# Reading a Binder Interface, Edit by Edit

The binder covers a patch where helices meet loops. The helical part offers methionines and paired arginines, while the loops bring histidines, lysines and aromatic rings. The patch is therefore greasy in places and positively charged in others. It belongs to a DUF1643 domain-containing protein from Weissella muntiaci, and the binder is a 63-residue minibinder that meets it with two helices.

Target sequence: MIMTKITKQNHKYPLGQEPNFIVPKTYQPYRYVLGHYGEKMLVVLGMNPSKAQAGVSDATVNTIIRRSMMLDDYDGWATISIYPERATNASDLDPLNERLIEGNIKAIRTFVREYHVTEVWGAWGVPKQQQLLRGRDAVLDLFREEHVSVYGYAKLKSGNPHHPLYLSFKDAQRFEYDLSYSNAELFE

Starting binder sequence: SLKEILDELLEIYMKIEDIEEDVFESGGSEEILDIIEDILNELDQVMYIVEDKVFEEMMEENQ

Predicted starting complex, target first:
Amino acid sequence: MIMTKITKQNHKYPLGQEPNFIVPKTYQPYRYVLGHYGEKMLVVLGMNPSKAQAGVSDATVNTIIRRSMMLDDYDGWATISIYPERATNASDLDPLNERLIEGNIKAIRTFVREYHVTEVWGAWGVPKQQQLLRGRDAVLDLFREEHVSVYGYAKLKSGNPHHPLYLSFKDAQRFEYDLSYSNAELFE
Amino acid sequence: SLKEILDELLEIYMKIEDIEEDVFESGGSEEILDIIEDILNELDQVMYIVEDKVFEEMMEENQ
């Protein structure tokens, strides 16, 4: 089937929006933080990273960049994930790796403290795998400790935010994700 | 308009994601969930292409 091979394309960063921050700095099968620093960054919390790196973008990252350019008052962008393993499909993730969760939490804590991040856009969709559920709970515990709020624009029955970062041109109403439950209190 | 088309695609995406959650919570097969994941990935690509054009039109109008 010749037609089935034509649909994938590499993405480029919009000019002037190239990332100037990536953790870890060297390419790994995981990524904790990717962004372009500004005084006020649009920060998005997604499910897990895919292809985007220093010289190559992907559709999700370019959508974040477009949102940072279309929404008022942002001069930077960043993306973080509930689980840091790179995969195009969440079904392809390796088994749960607690060291990746620990590394993710350490990197995100440093990031939110250093850049005074007080709120993030949650867009992680349906976390169907153990790795994603554990990673989500760990990041949400971190945000309770660091007083970082989570918002979104559409929610699933479960309360998880829908994955798409596209906003309706007709209406876009922000909701606040409920952080009231803390797993940290259960594991002291 | 392309903006209207993008809004419709977004609504479709979110409805499929609602179904994905229902299938997952009902104990649906991994095969069904994998196929739904592929559908959502392809729809996201369509939405990206449409939005790229919308963004170009908006930048031209603001000149």

Structures and outcomes alike are computed, not measured: each mutant's complex is predicted, then scored at the interface. Each mutant is compared with the working design, the best so far, and replaces it only if superior. Every edit is in the binder.

## Gln45→Glu

Problem: The mutant carries one edit, Gln45→Glu, on helix 2. What does a negative charge do here?

Solution: The mutant is superior by the score and becomes the working design. Gln45 has no steady contact with the target, and Glu45 only grazes the target's Lys8, His11 and Ala59. A likely reason is charge, since the acid now sits near a lysine. Small contact shifts elsewhere go both ways, so the explanation stays tentative.

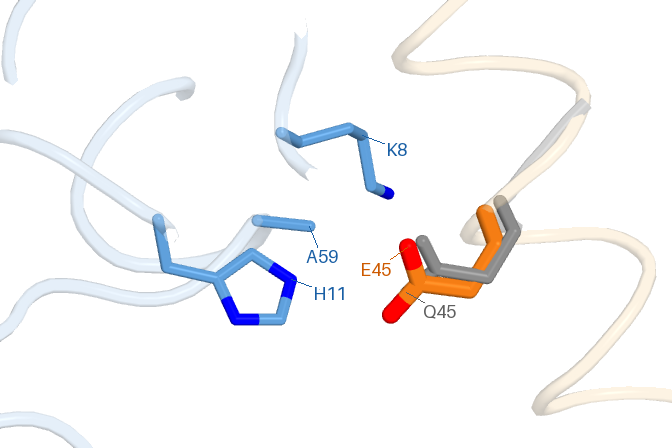
Gln45→Glu beside the target's Lys8, His11 and Ala59, with the old side chain gray, the new one orange and target residues blue. Each close-up shows one of several predicted models, with close polar atoms joined by dashes; the description keeps to bonds found in a majority of the models.

## Glu20→Arg + Glu37→Lys + Met47→Gln + Glu51→Ile

Problem: Glu20→Arg on helix 1 joins Glu37→Lys, Met47→Gln and Glu51→Ile on helix 2. Can the interface absorb all four?

Solution: By the score, this mutant is far inferior, and the working design stays. Before the edits, Glu20 pairs with the target's Lys128, Glu37 reaches Lys128 and Asn89, Met47 rests against Tyr166, and Glu51 bridges Arg66 and Arg67. Afterwards the prediction settles on no reliable placement, so there are no new contacts to read. Removing three acids from a positively charged surface probably hurts, though the edits can't be separated.

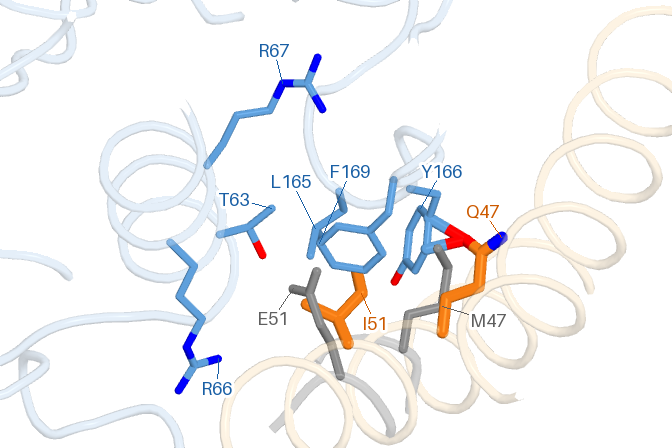
Glu51→Ile and Met47→Gln near the target's Thr63, Arg66, Arg67, Leu165, Tyr166 and Phe169.

## Tyr13→Gln + Phe24→Met + Tyr48→Leu + Glu56→Ala

Problem: Two edits fall on helix 1 (Tyr13→Gln, Phe24→Met) and two on helix 2 (Tyr48→Leu, Glu56→Ala). Which contacts change?

Solution: The mutant is inferior by the score and is set aside. Tyr48 hydrogen-bonds to the target's Asn62 and Arg66. Leu48 still touches Asn62, His11 and Ala59, but as a nonpolar side chain it can't make those bonds, which may explain part of the loss. Gln13 keeps Pro164 but loses His163, Met24 gains Phe187, and position 56 touches nothing steadily in either form.

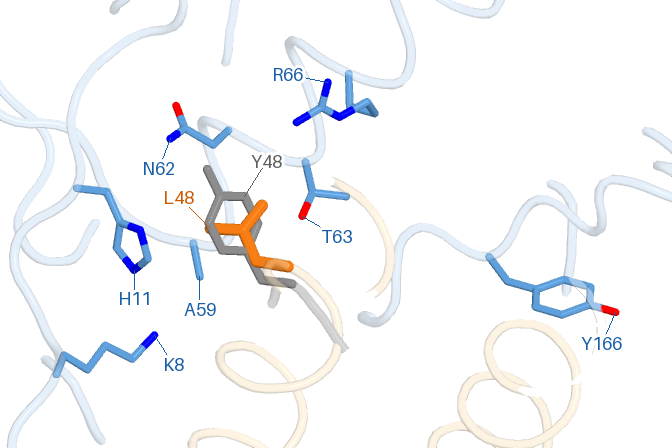
Tyr48→Leu among the target's Lys8, His11, Ala59, Asn62, Thr63, Arg66 and Tyr166.

## Leu6→Met + Asp18→Glu + Tyr48→Met + Glu56→Ser

Problem: Leu6→Met and Asp18→Glu sit on helix 1, Tyr48→Met and Glu56→Ser on helix 2. Does a longer, flexible side chain suit position 48?

Solution: Far inferior by the score, this mutant leaves the working design unchanged. Met48 touches the target's Ala59 and Thr63 but gives up Tyr48's hydrogen bonds to Asn62 and Arg66, again a plausible cost of losing polarity. The other edits look mild: Met6 still meets Tyr166, Glu18 keeps its hydrogen bond to His162 and adds Leu156, and Ser56 stays free. The contacts don't fully account for so large a drop.

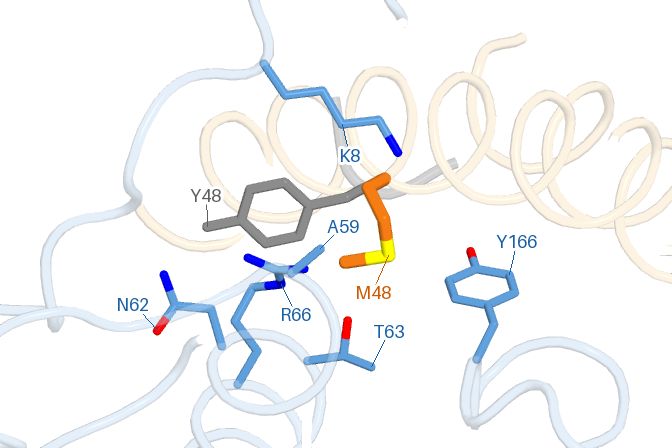
Tyr48→Met near the target's Lys8, Ala59, Asn62, Thr63, Arg66 and Tyr166.

## Glu51→Asp + Asp52→Glu + Met58→Val + Asn62→Lys

Problem: All four edits lie on helix 2: Glu51→Asp, Asp52→Glu, Met58→Val and Asn62→Lys. What happens when two neighboring acids trade lengths and the helix end gains a positive charge?

Solution: The score rates this mutant superior, and all four edits enter the working design. Asp51 keeps the salt bridges to the target's Arg66 and Arg67, while Glu52 swaps its salt bridge with Arg66 for simple packing. Val58 now meets Met70. Asn62 has no steady contact, whereas Lys62 pairs with Asp72 and hydrogen-bonds to the backbone of Met69 and Met70. That new charge pairing may well contribute, but the gain belongs to the group.

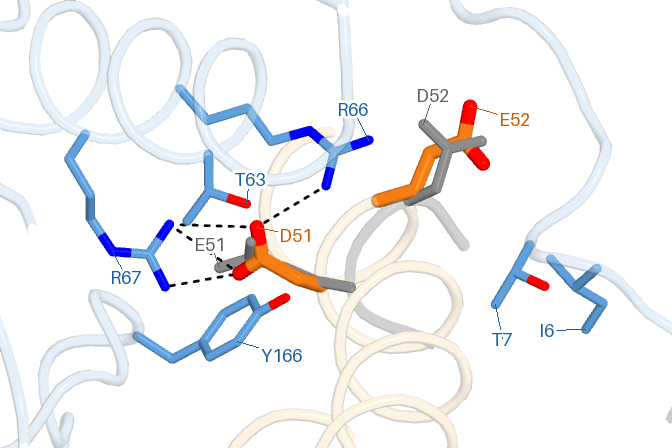
Glu51→Asp and Asp52→Glu near the target's Ile6, Thr7, Thr63, Arg66, Arg67 and Tyr166.

## Glu56→Lys

Problem: The mutant has a single edit, Glu56→Lys, on helix 2. Does reversing this charge matter?

Solution: The two are level by the score, so the working design stays. Neither Glu56 nor Lys56 has a steady contact with the target, which fits the flat result. The one change is nearby, where the binder's Met59 now touches the target's Met70.

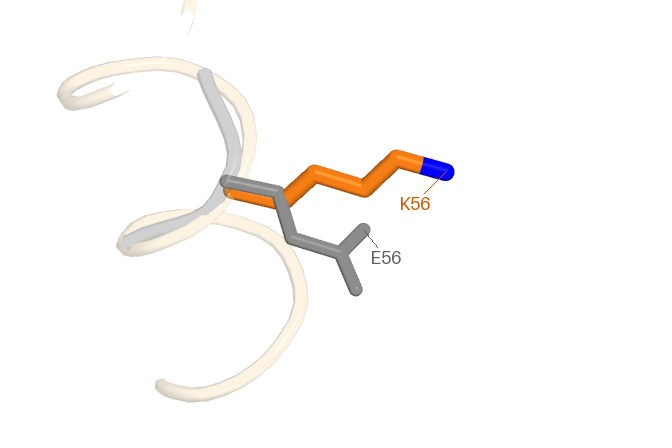
Glu56→Lys, with no target residue close enough to be drawn.

## Leu6→Ile + Glu21→Thr + Asp44→His + Lys62→Glu

Problem: Leu6→Ile and Glu21→Thr are on helix 1, Asp44→His and Lys62→Glu on helix 2. How much do the polar contacts matter?

Solution: This mutant is far inferior by the score, and it is not carried forward. Glu21 hydrogen-bonds to the target's Ser158 and to the backbone of Lys157 and Ser158; the shorter, uncharged Thr21 merely brushes Val126 and Lys128. His44 loses Asp44's hydrogen bond to Tyr166, and Glu62 loses every contact Lys62 had. Ile6 still meets Tyr166. Losing so many polar contacts is a reasonable explanation, but the whole binder also shifts, which blurs the blame.

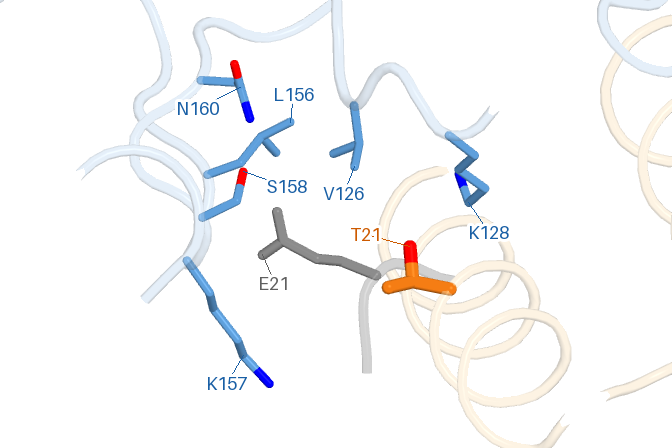
Glu21→Thr near the target's Val126, Lys128, Leu156, Lys157, Ser158 and Asn160.

## Lys3→His + Tyr13→Arg + Glu37→Arg + Val46→Arg

Problem: Lys3→His and Tyr13→Arg change helix 1; Glu37→Arg and Val46→Arg change helix 2. Does this surface welcome more arginine?

Solution: It appears not: the mutant is far inferior by the score, and the working design stands. Arg37 still touches the target's Asn89 but loses Glu37's hydrogen bonds to Ser91 and the backbone of Ala90. Arg13 gives up Pro164, Arg46 finds nothing, and His3 gains Lys170. Added positive charge probably sits poorly on a surface rich in lysine and arginine, though no single edit can be blamed.

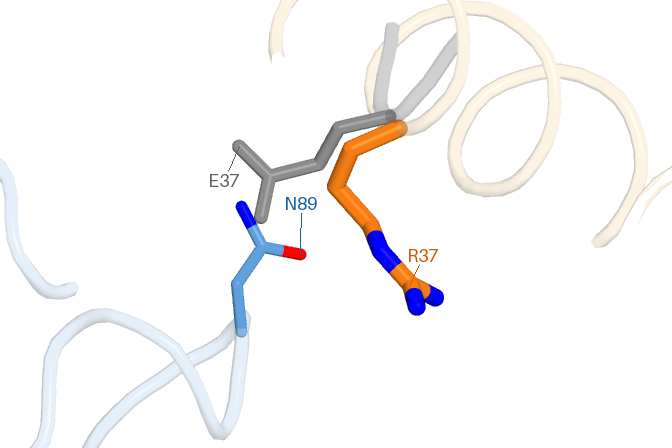
Glu37→Arg near the target's Asn89, with the old binder laid onto the new pose.

## Asp18→Asn + Asp22→Glu + Val46→Thr + Glu52→Thr

Problem: Helix 1 takes Asp18→Asn and Asp22→Glu, helix 2 Val46→Thr and Glu52→Thr. Are these gentle swaps felt?

Solution: Mutant and working design come out about equal by the score, so nothing is adopted. Asn18 keeps the hydrogen bond to the target's His162. Glu22 loses Asp22's salt bridge with Lys157, while Thr52 gains a hydrogen bond to Arg66. Position 46 is idle in both forms. Gains and losses may simply offset each other.

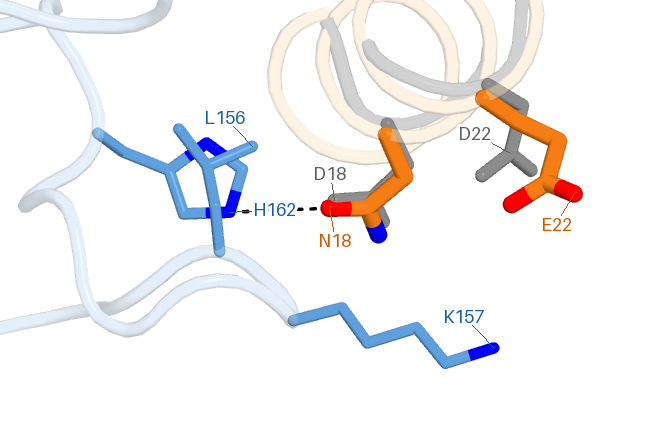
Asp18→Asn and Asp22→Glu near the target's Leu156, Lys157 and His162.

## Leu6→Phe + Glu17→Pro + Phe24→Tyr + Glu45→Gln

Problem: Three edits are on helix 1 (Leu6→Phe, Glu17→Pro, Phe24→Tyr) and one, Glu45→Gln, is on helix 2. What does proline do at position 17?

Solution: The mutant scores as far inferior, and the working design is kept. Glu17 hydrogen-bonds to the target's His162 and to the backbone of His163; Pro17, with a nonpolar side chain, can't replace those bonds and touches nothing steadily. Tyr24 also loses Lys128. Phe6 adds Phe169, and Gln45 trades Thr7 for Lys5 and the backbone of Ile6. The loss at 17 is a likely contributor, not a proven one.

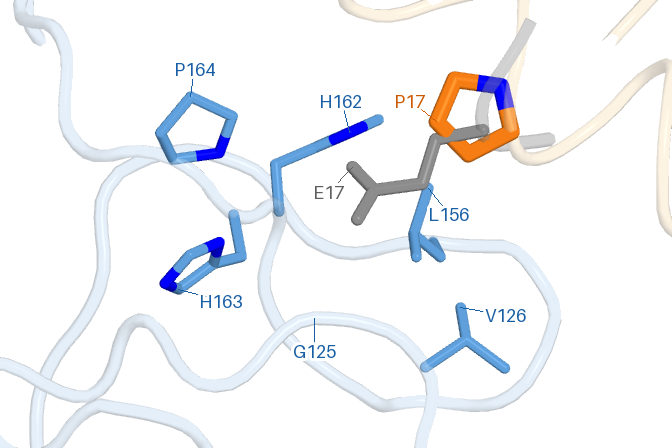
Glu17→Pro near the target's Gly125, Val126, Leu156, His162, His163 and Pro164.

## Asp38→Asn

Problem: One edit, Asp38→Asn, removes a charge from helix 2. Is that charge in use?

Solution: By the score the mutant is on a par with the working design, which stays. Asp38 only skims the target's Asn89, and Asn38 has no steady contact. With so little at stake, a neutral result is unsurprising.

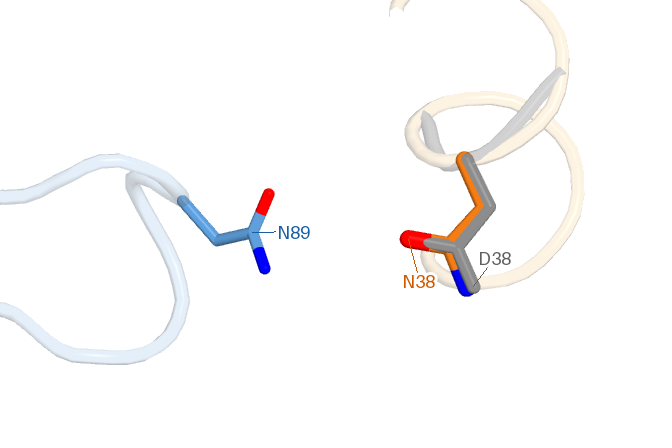
Asp38→Asn beside the target's Asn89.

## Glu45→Asp

Problem: The single edit Glu45→Asp shortens the acid on helix 2 but keeps its charge. Does length matter?

Solution: Not noticeably: the pair tie by the score, and the working design keeps Glu45. Glu45 rests on the target's Thr7, whereas Asp45 forms a salt bridge with Lys8. One contact replaces another, and the negative charge near Lys8 is preserved.

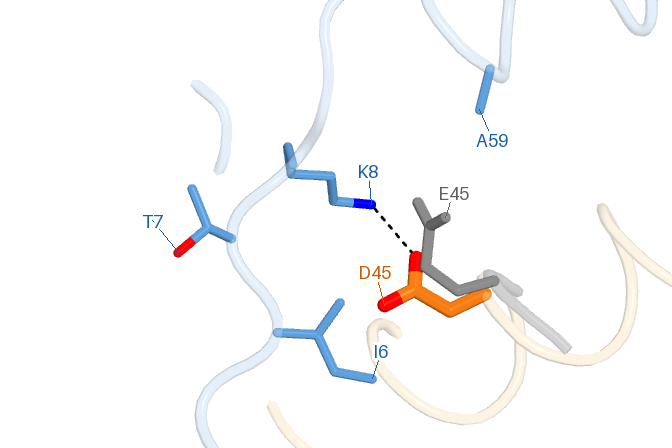
Glu45→Asp near the target's Ile6, Thr7, Lys8 and Ala59.

## Asp18→Leu + Asp34→Ser + Glu45→Thr + Phe55→Asp

Problem: Asp18→Leu is on helix 1; Asp34→Ser, Glu45→Thr and Phe55→Asp are on helix 2. Can an acid stand in for the aromatic ring at 55?

Solution: This mutant is far inferior by the score and goes no further. Phe55 packs against the target's Arg66, Met69 and Met70. Asp55 gains a salt bridge with Arg66 but abandons both methionines, a likely cost because a small charged group suits greasy neighbors poorly. Leu18 also swaps a hydrogen bond to His162 for packing, so the blame may be shared. Thr45 still touches Thr7, and Ser34 loses only a faint contact with Ser91.

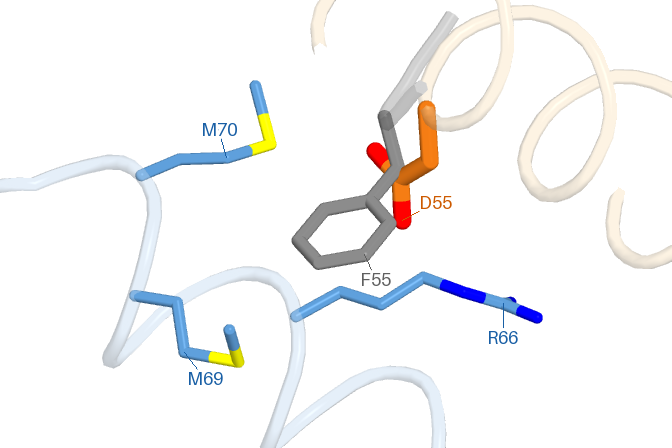
Phe55→Asp near the target's Arg66, Met69 and Met70.

## Asp51→Tyr

Problem: The mutant differs only by Asp51→Tyr on helix 2. Can a large aromatic side chain replace a small acid?

Solution: The mutant is inferior by the score, and the working design retains Asp51. Tyr51 touches more of the target, namely Thr63, Arg66, Met70 and Tyr166, and hydrogen-bonds to the backbone of Arg67. Yet it loses the salt bridges to Arg66 and Arg67, and the binder's Tyr48 loses its hydrogen bonds to Arg66. As this edit stands alone, the drop is its own; the missing negative charge is the probable reason.

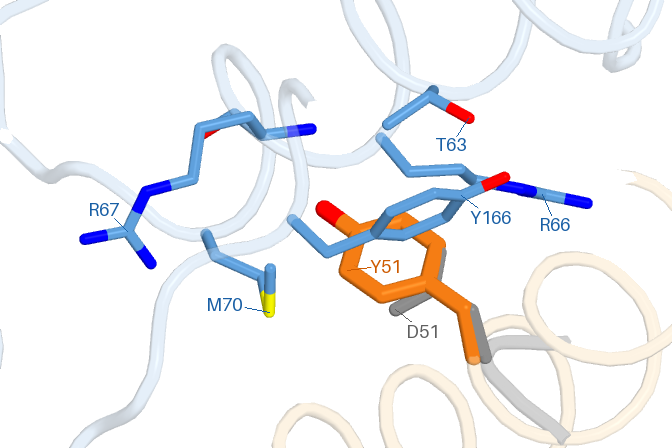
Asp51→Tyr near the target's Thr63, Arg66, Arg67, Met70 and Tyr166.

## Glu20→Phe + Glu21→Leu + Val54→Leu + Lys62→Gly

Problem: Glu20→Phe and Glu21→Leu make helix 1 greasier, while Val54→Leu and Lys62→Gly alter helix 2. Can bulk substitute for charge?

Solution: The mutant is far inferior by the score, and the working design remains. The edits remove Glu20's salt bridge with the target's Lys128, Glu21's hydrogen bonds around Lys157 and Ser158, and Lys62's pairing with Asp72. The predicted complex is too uncertain to show what replaces them. Lost charge is a plausible cause, shared among the edits.

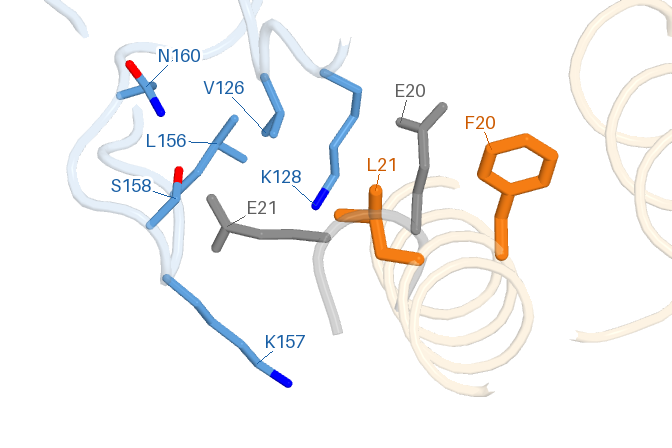
Glu21→Leu and Glu20→Phe near the target's Val126, Lys128, Leu156, Lys157, Ser158 and Asn160.

## The final design

The overall best is the starting binder with Gln45→Glu, Glu51→Asp, Asp52→Glu, Met58→Val and Asn62→Lys. It is far superior to the start by the score, and its interface is predicted with confidence. Whether it really binds is unknown.

Final binder sequence: SLKEILDELLEIYMKIEDIEEDVFESGGSEEILDIIEDILNELDEVMYIVDEKVFEEVMEEKQ

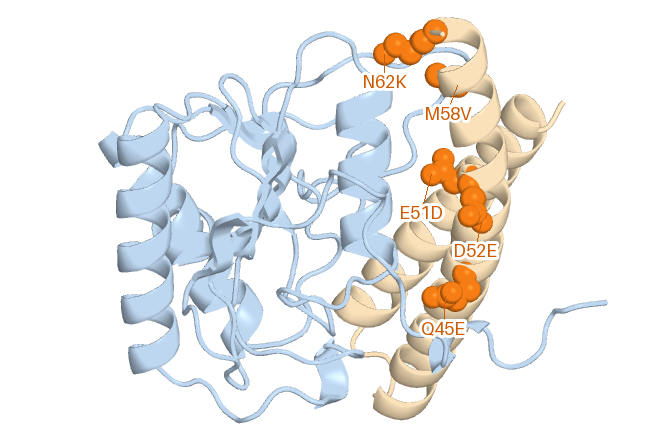
The whole final complex, with the target pale blue, the binder pale orange and side chains that differ from the start as orange spheres.

## What this target wants from a binder

The predictions favor acids facing the target's lysines and arginines. Position 51 is the clearest case: Glu and Asp both hold Arg66 and Arg67, and Tyr alone is worse. At 45, Glu beats Gln on its own and Asp does equally well. Glu17, Glu20, Glu21 and Glu37 carry many polar contacts with the loops and nearby helix, and every mutant that replaces one of them fares far worse, though always alongside other edits.

Position 48 favors Tyr, which combines packing with hydrogen bonds; Leu and Met both appear in losing groups. Position 55 favors a greasy aromatic against Met69 and Met70, and Val58 adds to that contact. Lys62 suits Asp72, the one spot where positive charge clearly has a partner, although it too was tested only in groups.

Positions 38 and 56 tolerate change, at least for the single edits tried. What the predictions advise against is adding positive charge opposite the target's own, trading working acids for greasy side chains, and counting contacts without asking what kind they are.